# Mutational analysis of a minibinder against a Streptomyces DUF7739 protein

The target was a DUF7739 domain-containing protein from Streptomyces.

Target sequence: MGFSISHGVAGTRSALTISNLGNQLAHVLAANEWREIKYLFGGQFSDIVTIPPQEAFRIGDLLHQAADHRLMDPSWGILAREIGDAARMAGASGQNWTWS

Starting binder sequence: SLAAIRAKVREDLRSDYKEAEAQGYTPREFIKQMIKLTKSKLSNAKKPSSKIKFSAQLELIKSYHADLPALKAVLNA

A model of the two together, with the target as the first chain:
Amino acid sequence: MGFSISHGVAGTRSALTISNLGNQLAHVLAANEWREIKYLFGGQFSDIVTIPPQEAFRIGDLLHQAADHRLMDPSWGILAREIGDAARMAGASGQNWTWS
Amino acid sequence: SLAAIRAKVREDLRSDYKEAEAQGYTPREFIKQMIKLTKSKLSNAKKPSSKIKFSAQLELIKSYHADLPALKAVLNA
Repeated sequence: MGFSISHGVAGTRSALTISNLGNQLAHVLAANEWREIKYLFGGQFSDIVTIPPQEAFRIGDLLHQAADHRLMDPSWGILAREIGDAARMAGASGQNWTWS
Repeated sequence: SLAAIRAKVREDLRSDYKEAEAQGYTPREFIKQMIKLTKSKLSNAKKPSSKIKFSAQLELIKSYHADLPALKAVLNA
């Protein structure tokens, strides 16, 4: 039970891995920032997600901000950055970002 | 079919556990988290087909929580 993340090199990640990343993100992002991405990282998955390019770029920026936070666990920071790179690549190419 | 859903769940559990094991999960801790995640997916599901799928998945995952030897056999298969 996992997701193939389009673009970049994030690849396929289990729902449990994404949920654990979400726990890290919630600790380092401001509450309003976390609320913007909780639908992806909050452990509430049901179907394929399609994200417009502009929103994908914003999510990528938040993931990079979290990866650079002084309290971010280094290994989770690497994953956050990989997923953030994928989101920004989708956004920069004007393509939808999909989790399937 | 129900059989196809259950086969896919077993395949996914093996793949997901490889990631979870690397993060320090035991089989028991892993399956407990999979129950929590699947309950959340079922609770948030809006389409009838998704509700049926996640309900079937949850039932199988709960059976492995109740039968650790069977769980270990699936995860090591």

All structures and binding effects described here were computed predictions, not measurements.

## 1. Q23K

The starting design served as the first parent. Its Gln23, on helix 1, hydrogen-bonded to target Thr17 and Asn20 and rested against Trp76. Swapping in Q23K was predicted to leave a far weaker binder. The mutant could not be placed reliably on the target, possibly because lysine cannot both donate and accept hydrogen bonds as an amide does.

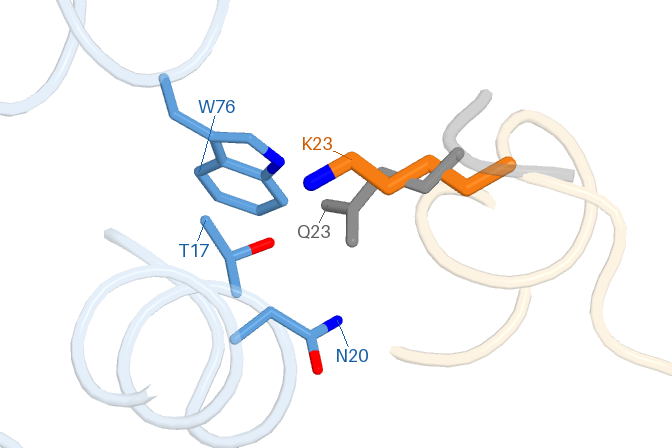
Q23K, with the old side chain in gray, the new one in orange, and target Thr17, Asn20 and Trp76 in blue. In every panel, a dashed line is a polar contact in that particular model; the discussion ignores those that don't recur across predictions.

## 2. F30I

F30I replaced a helix 2 phenylalanine that lay against target Leu16. The mutant was expected to bind far less tightly than the parent. No dependable binding mode emerged. Since isoleucine is also hydrophobic, the ring's size and flat shape probably mattered.

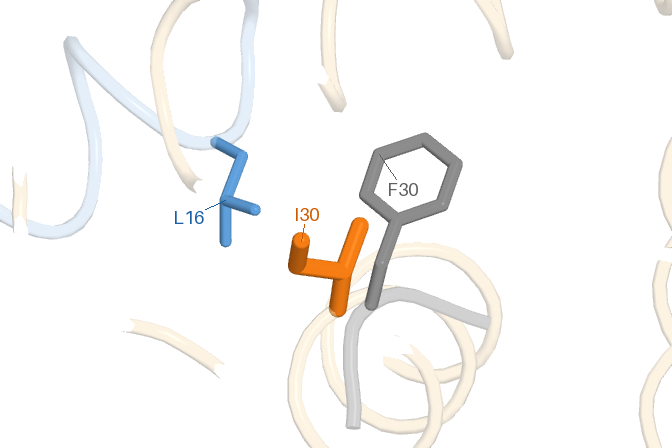
F30I beside target Leu16.

## 3. F30S

F30S exchanged the same ring, next to target Leu16, for a small polar group. In this mutant, predicted binding was far weaker than in the parent. The complex was again uncertain, consistent with Phe30 covering the target leucine, supporting the binder's fold, or both.

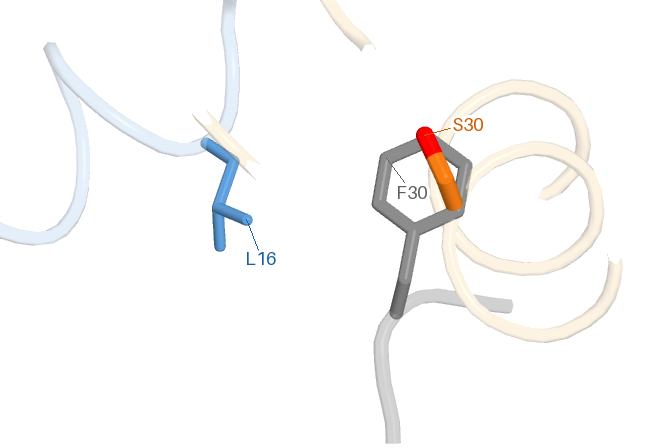
F30S beside target Leu16.

## 4. E19K

E19K reversed the charge of Glu19 on helix 1, which hydrogen-bonded to target Thr17 and to the backbone and side chain of Ser14. The computed effect was strongly unfavorable. New contacts could not be assigned, but lysine presumably could not replace the carboxylate as a hydrogen-bond acceptor.

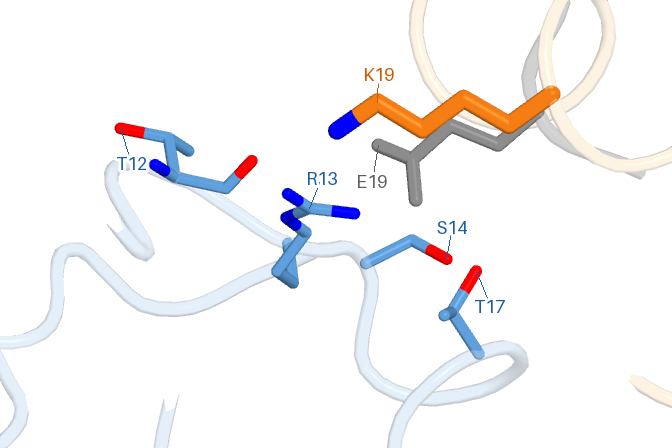
E19K laid onto the parent's pose, with target Thr12, Arg13, Ser14 and Thr17.

## 5. F54R

F54R altered Phe54 on helix 3, which had no persistent contact with the target. The mutant was predicted to perform far worse than the parent. It had no reliable placement, and the parent's contacts did not explain the loss. A charged group may have disturbed packing between the binder's helices.

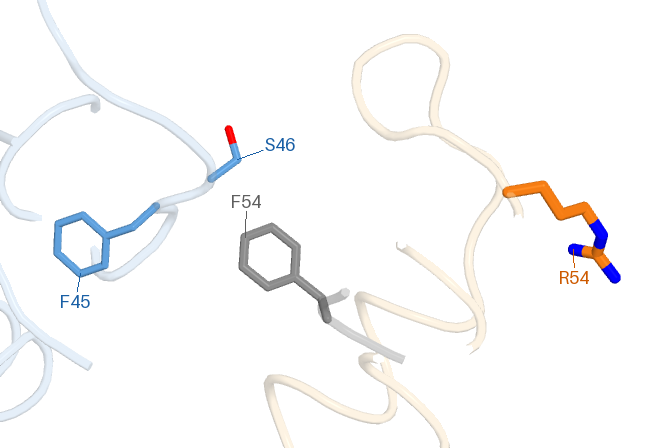
F54R laid onto the parent's pose, with target Phe45 and Ser46.

## 6. F54S

F54S put a small, neutral residue at the same position. Introducing it left a far weaker predicted binder than the parent. With neither serine nor arginine giving a well-defined complex, the likely common cause was loss of the ring's structural support.

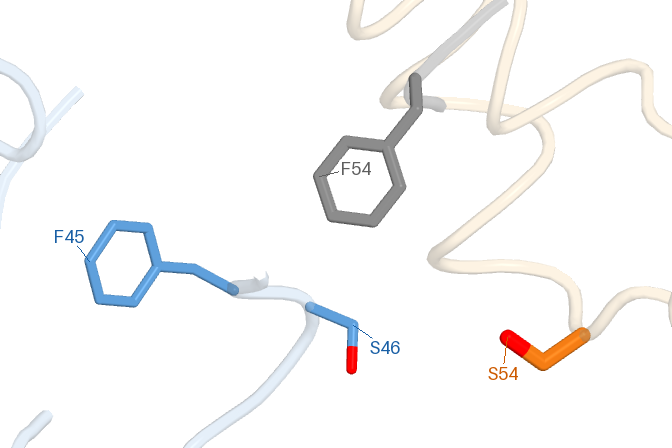
F54S laid onto the parent's pose, with target Phe45 and Ser46.

## 7. S40G

S40G removed a helix 2 side chain that hydrogen-bonded to the backbone of target Gly43. The mutant was expected to bind more tightly than the parent, and became the new parent.

Gly40 only grazed target Gln44, but binder Asn44 gained hydrogen bonds to the Gln44 backbone and, through its own backbone, to target Ser46. Binder Lys41 moved from target Met1 and Phe45 onto Gln44. Although glycine usually destabilizes helices, here it may have let the target loop settle closer.

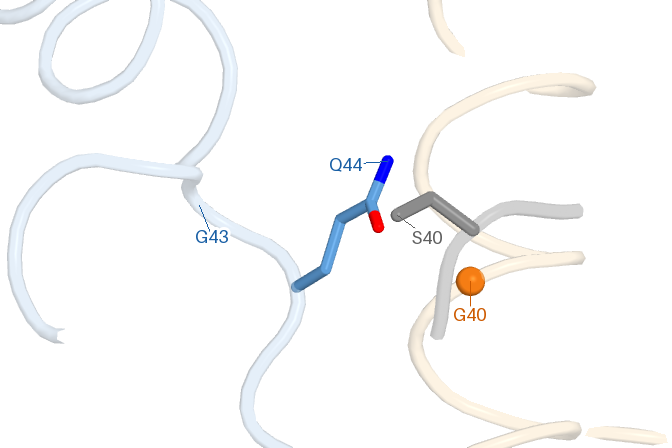
S40G beside target Gly43 and Gln44.

## 8. K47R

K47R changed a loop lysine that lightly touched target Asp47. In this mutant, modelled binding was about as strong as in the parent, which was retained. Arg47 found no lasting partner, and a hydrogen bond between the binder's Ala45 backbone and target Ser46 disappeared, suggesting that these contacts contributed little.

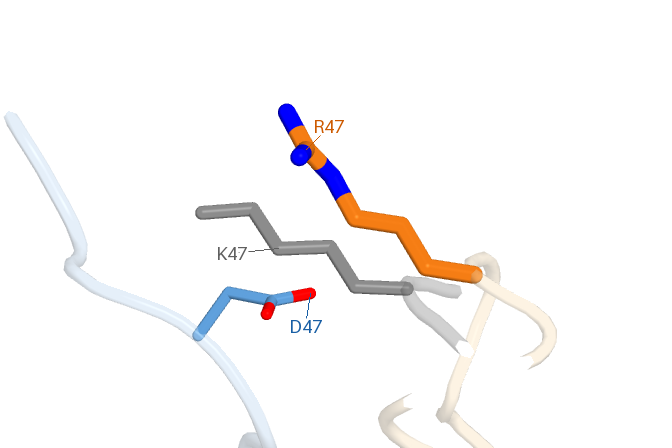
K47R with target Asp47.

## 9. K41R

K41R replaced the helix 2 lysine that now rested on target Gln44. The predicted effect was favorable, and the mutation joined S40G in the parent.

Arg41 kept that contact, reached target Phe3 and hydrogen-bonded to the backbone of Phe45, while binder Leu37 also met target Gln44. The broad guanidinium group, able both to pack and to donate hydrogen bonds, plausibly bridged the target's N-terminal strand and this loop.

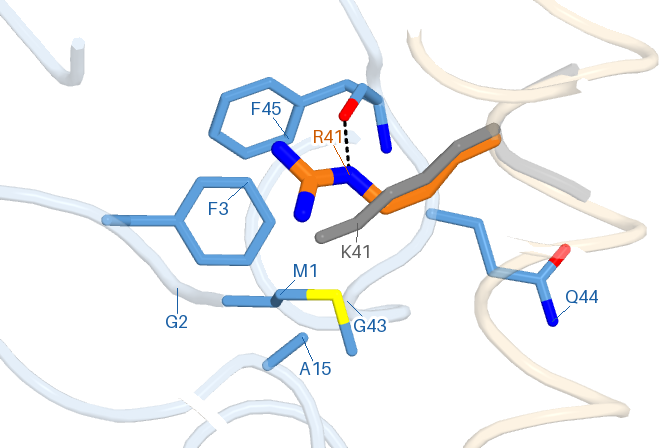
K41R among target residues including Phe3, Gln44 and Phe45.

## 10. A20W

A20W enlarged a helix 1 alanine that just brushed target Leu16. Against the target, this form was predicted to perform far worse than the parent. No trustworthy complex was obtained. The indole probably could not fit without displacing the neighboring binder residues Glu19 and Gln23.

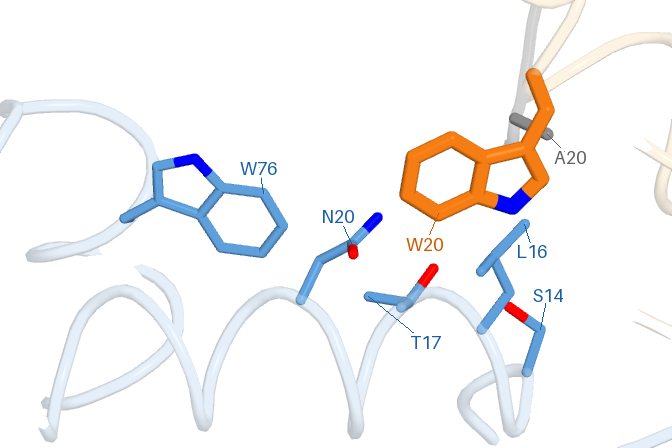
A20W with target Ser14, Leu16, Thr17, Asn20 and Trp76.

## 11. N44Q

N44Q lengthened binder Asn44 on helix 2, a hydrogen-bond partner of target Gln44 and Ser46. The swap was predicted to leave an about equally good binder and was not kept. The glutamine preserved the bond from its own backbone to Ser46 but lost the one to the target backbone, which therefore seemed dispensable.

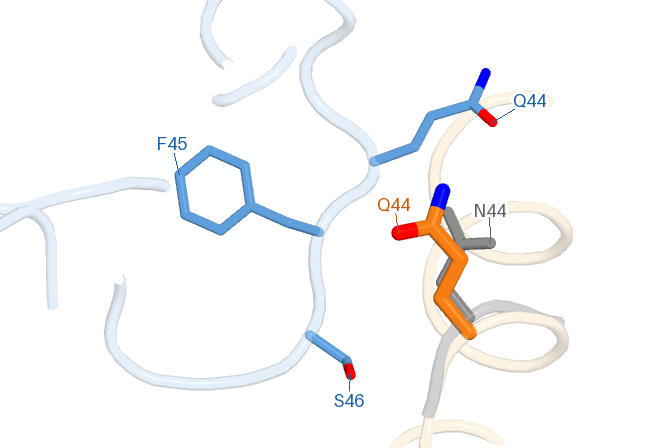
N44Q beside target Gln44, Phe45 and Ser46.

## 12. L37T/K46R

L37T/K46R changed Leu37 on helix 2, which nestled against target Ala15, Leu16 and Gln44, and the loop residue Lys46, which skimmed target Ser46 and Asp47. The mutant was expected to bind less tightly than the parent. Thr37 scarcely reached the leucine's partners, while Arg46 remained peripheral. Lost hydrophobic packing was a plausible cause, although neither mutation was tested alone.

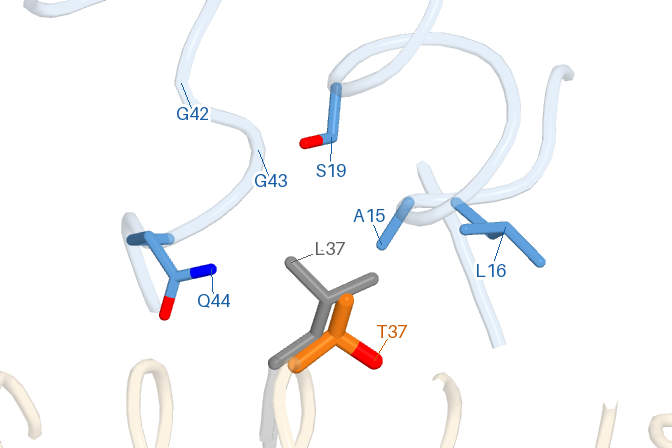
L37T with target residues including Ala15, Leu16 and Gln44.

## 13. D12E/M34S

D12E/M34S altered Asp12 on helix 1 and Met34 on helix 2, both in contact with target Met1. Predicted binding was about as strong as in the parent, which stayed in place. Glu12 kept its contact and added a hydrogen bond to the Met1 backbone, whereas Ser34 lost touch with the target. The effects may have cancelled, or both may have been small.

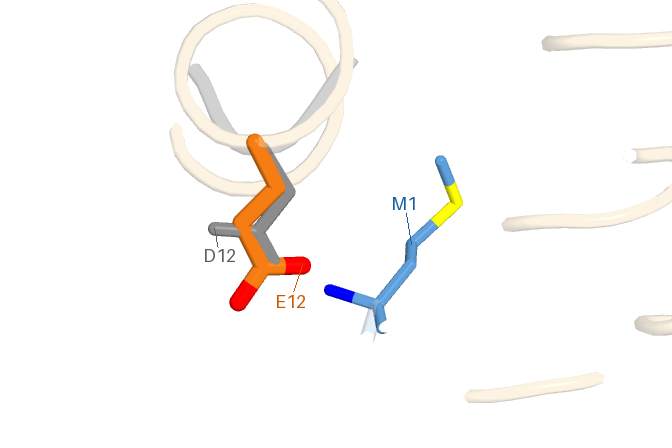
D12E beside target Met1.

## 14. V9A/S50K

V9A/S50K replaced Val9 on helix 1, which lay against target Met1, and Ser50 on helix 3, which hydrogen-bonded to target Asp47. The pair was computed to be favorable, and both mutations passed into the parent.

Ala9 only grazed Met1, and Lys50 made glancing contact with target Ser46 and Asp47. These contacts did not explain the gain, which could not be assigned to either mutation.

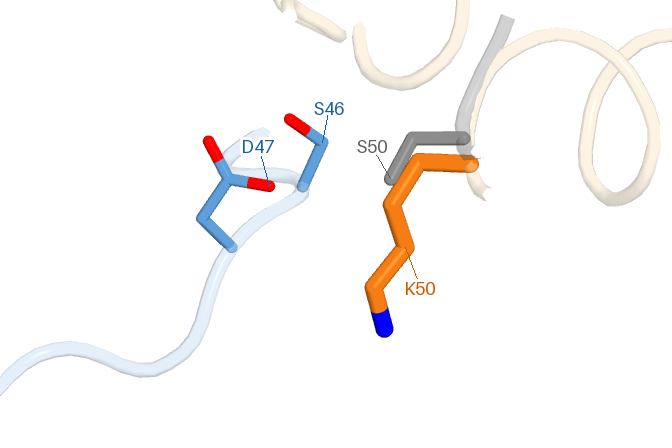
S50K beside target Ser46 and Asp47.

## 15. K50E

K50E reversed the charge of the new lysine near target Ser46 and Asp47. This form was predicted to perform roughly on a par with the parent and was not adopted. Glu50 sat close to the like-charged Asp47 without evident cost, arguing against charge attraction as the source of the preceding gain.

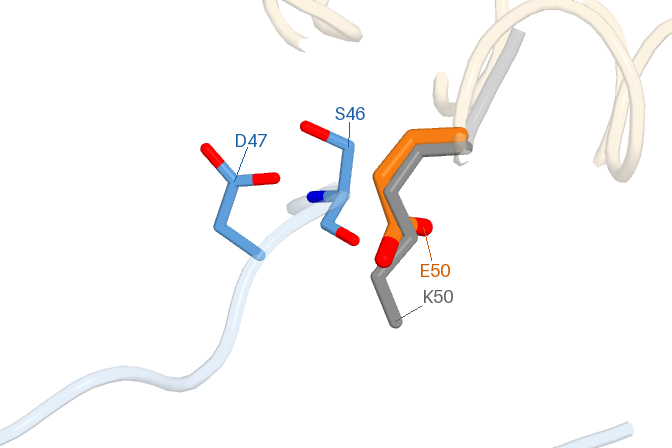
K50E beside target Ser46 and Asp47.

## 16. N44L

N44L placed a hydrophobic residue where binder Asn44 hydrogen-bonded to target Gln44 and Ser46. Swapping it in left a far weaker predicted binder, with no reliable position on the target. Because glutamine had been tolerated without the side-chain bond, the likelier problem was a branched, nonpolar group against the loop's polar backbone.

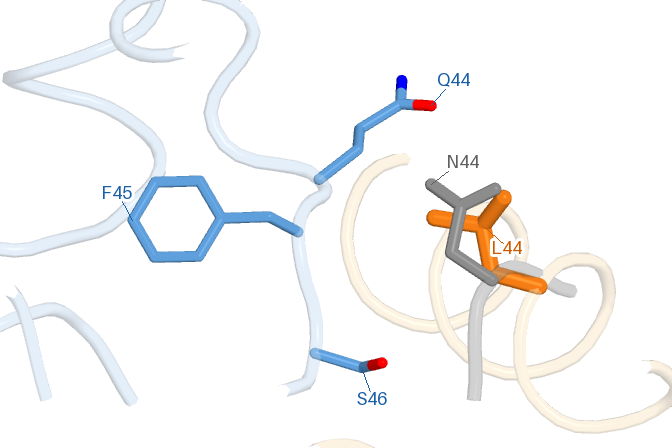
N44L laid onto the parent's pose, with target Gln44, Phe45 and Ser46.

## 17. D16S/Y25A

D16S/Y25A shortened two binder residues. Asp16 on helix 1 hydrogen-bonded to the target's Met1 backbone and touched Ser14, while Tyr25, in the following loop, covered target Leu16 and hydrogen-bonded to Asn20. The mutant was expected to bind far less tightly than the parent.

Ser16 scarcely reached Ser14, and Ala25 had no stable target contact. Binder Glu19 also lost its bond to the Ser14 backbone, and Gln23 its bonds to target Thr17 and Asn20. New packing of binder Met34 on Leu16 and Ile61 on Met1 did not compensate. Together, the mutations appeared to loosen the polar network along helix 1.

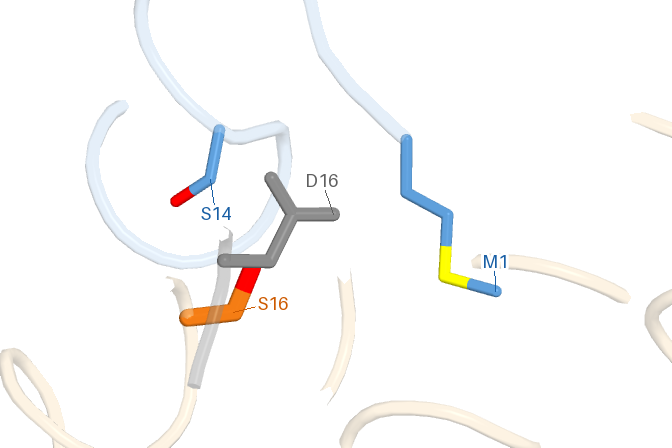
D16S beside target Met1 and Ser14.

## 18. Q33E

Q33E introduced a charge at Gln33 on helix 2, which leaned on target Leu16. Modelled binding was about as strong as in the parent, which was retained. Glu33 made the same contact, suggesting that shape mattered more than charge there.

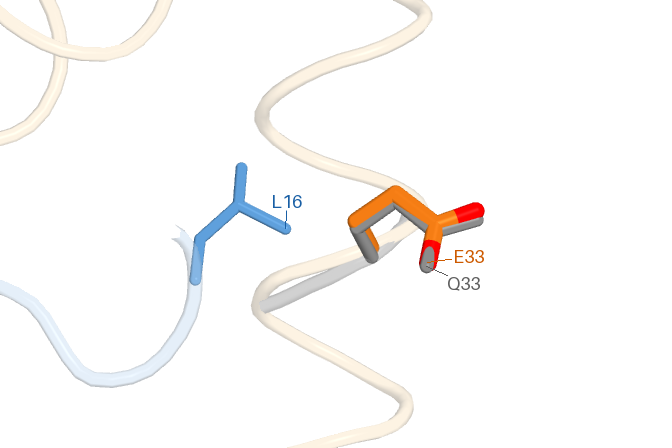
Q33E beside target Leu16.

## The final design and the target's preferences

The best design carried V9A/S40G/K41R/S50K. Its interface was modelled with confidence, and it was predicted to bind far better than the starting design.

Final sequence: SLAAIRAKAREDLRSDYKEAEAQGYTPREFIKQMIKLTKGRLSNAKKPSKKIKFSAQLELIKSYHADLPALKAVLNA

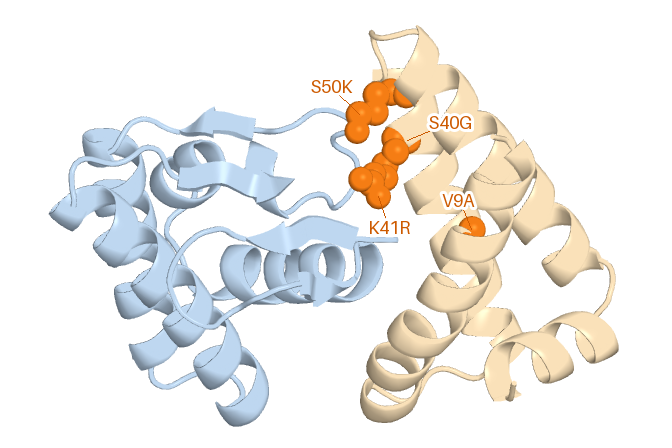
The final complex, with the target in pale blue, the binder in pale orange and the mutated side chains as orange spheres.

Along binder helix 1 and the following loop, the predictions favored keeping the hydrogen-bonding residues Glu19 and Gln23 opposite target Ser14, Thr17 and Asn20, together with Asp16 and Tyr25, which were tested only as a pair. Around target Leu16, they favored an aromatic ring at binder position 30, a small residue at 20 and probably a leucine-sized hydrophobic group at 37. Facing the target loop from Gly43 to Ser46, they preferred glycine at binder position 40, arginine at 41 and a polar amide at 44. Binder Phe54, which contacted target Ser46 in the final model, also appeared necessary.

Binder positions 33, 47 and 50, and 12 and 34 together, tolerated the substitutions tried. The predictions most strongly disfavored lysine at 19 or 23, tryptophan at 20, leucine at 44, joint truncation of Asp16 and Tyr25, and loss of the ring at 30 or 54.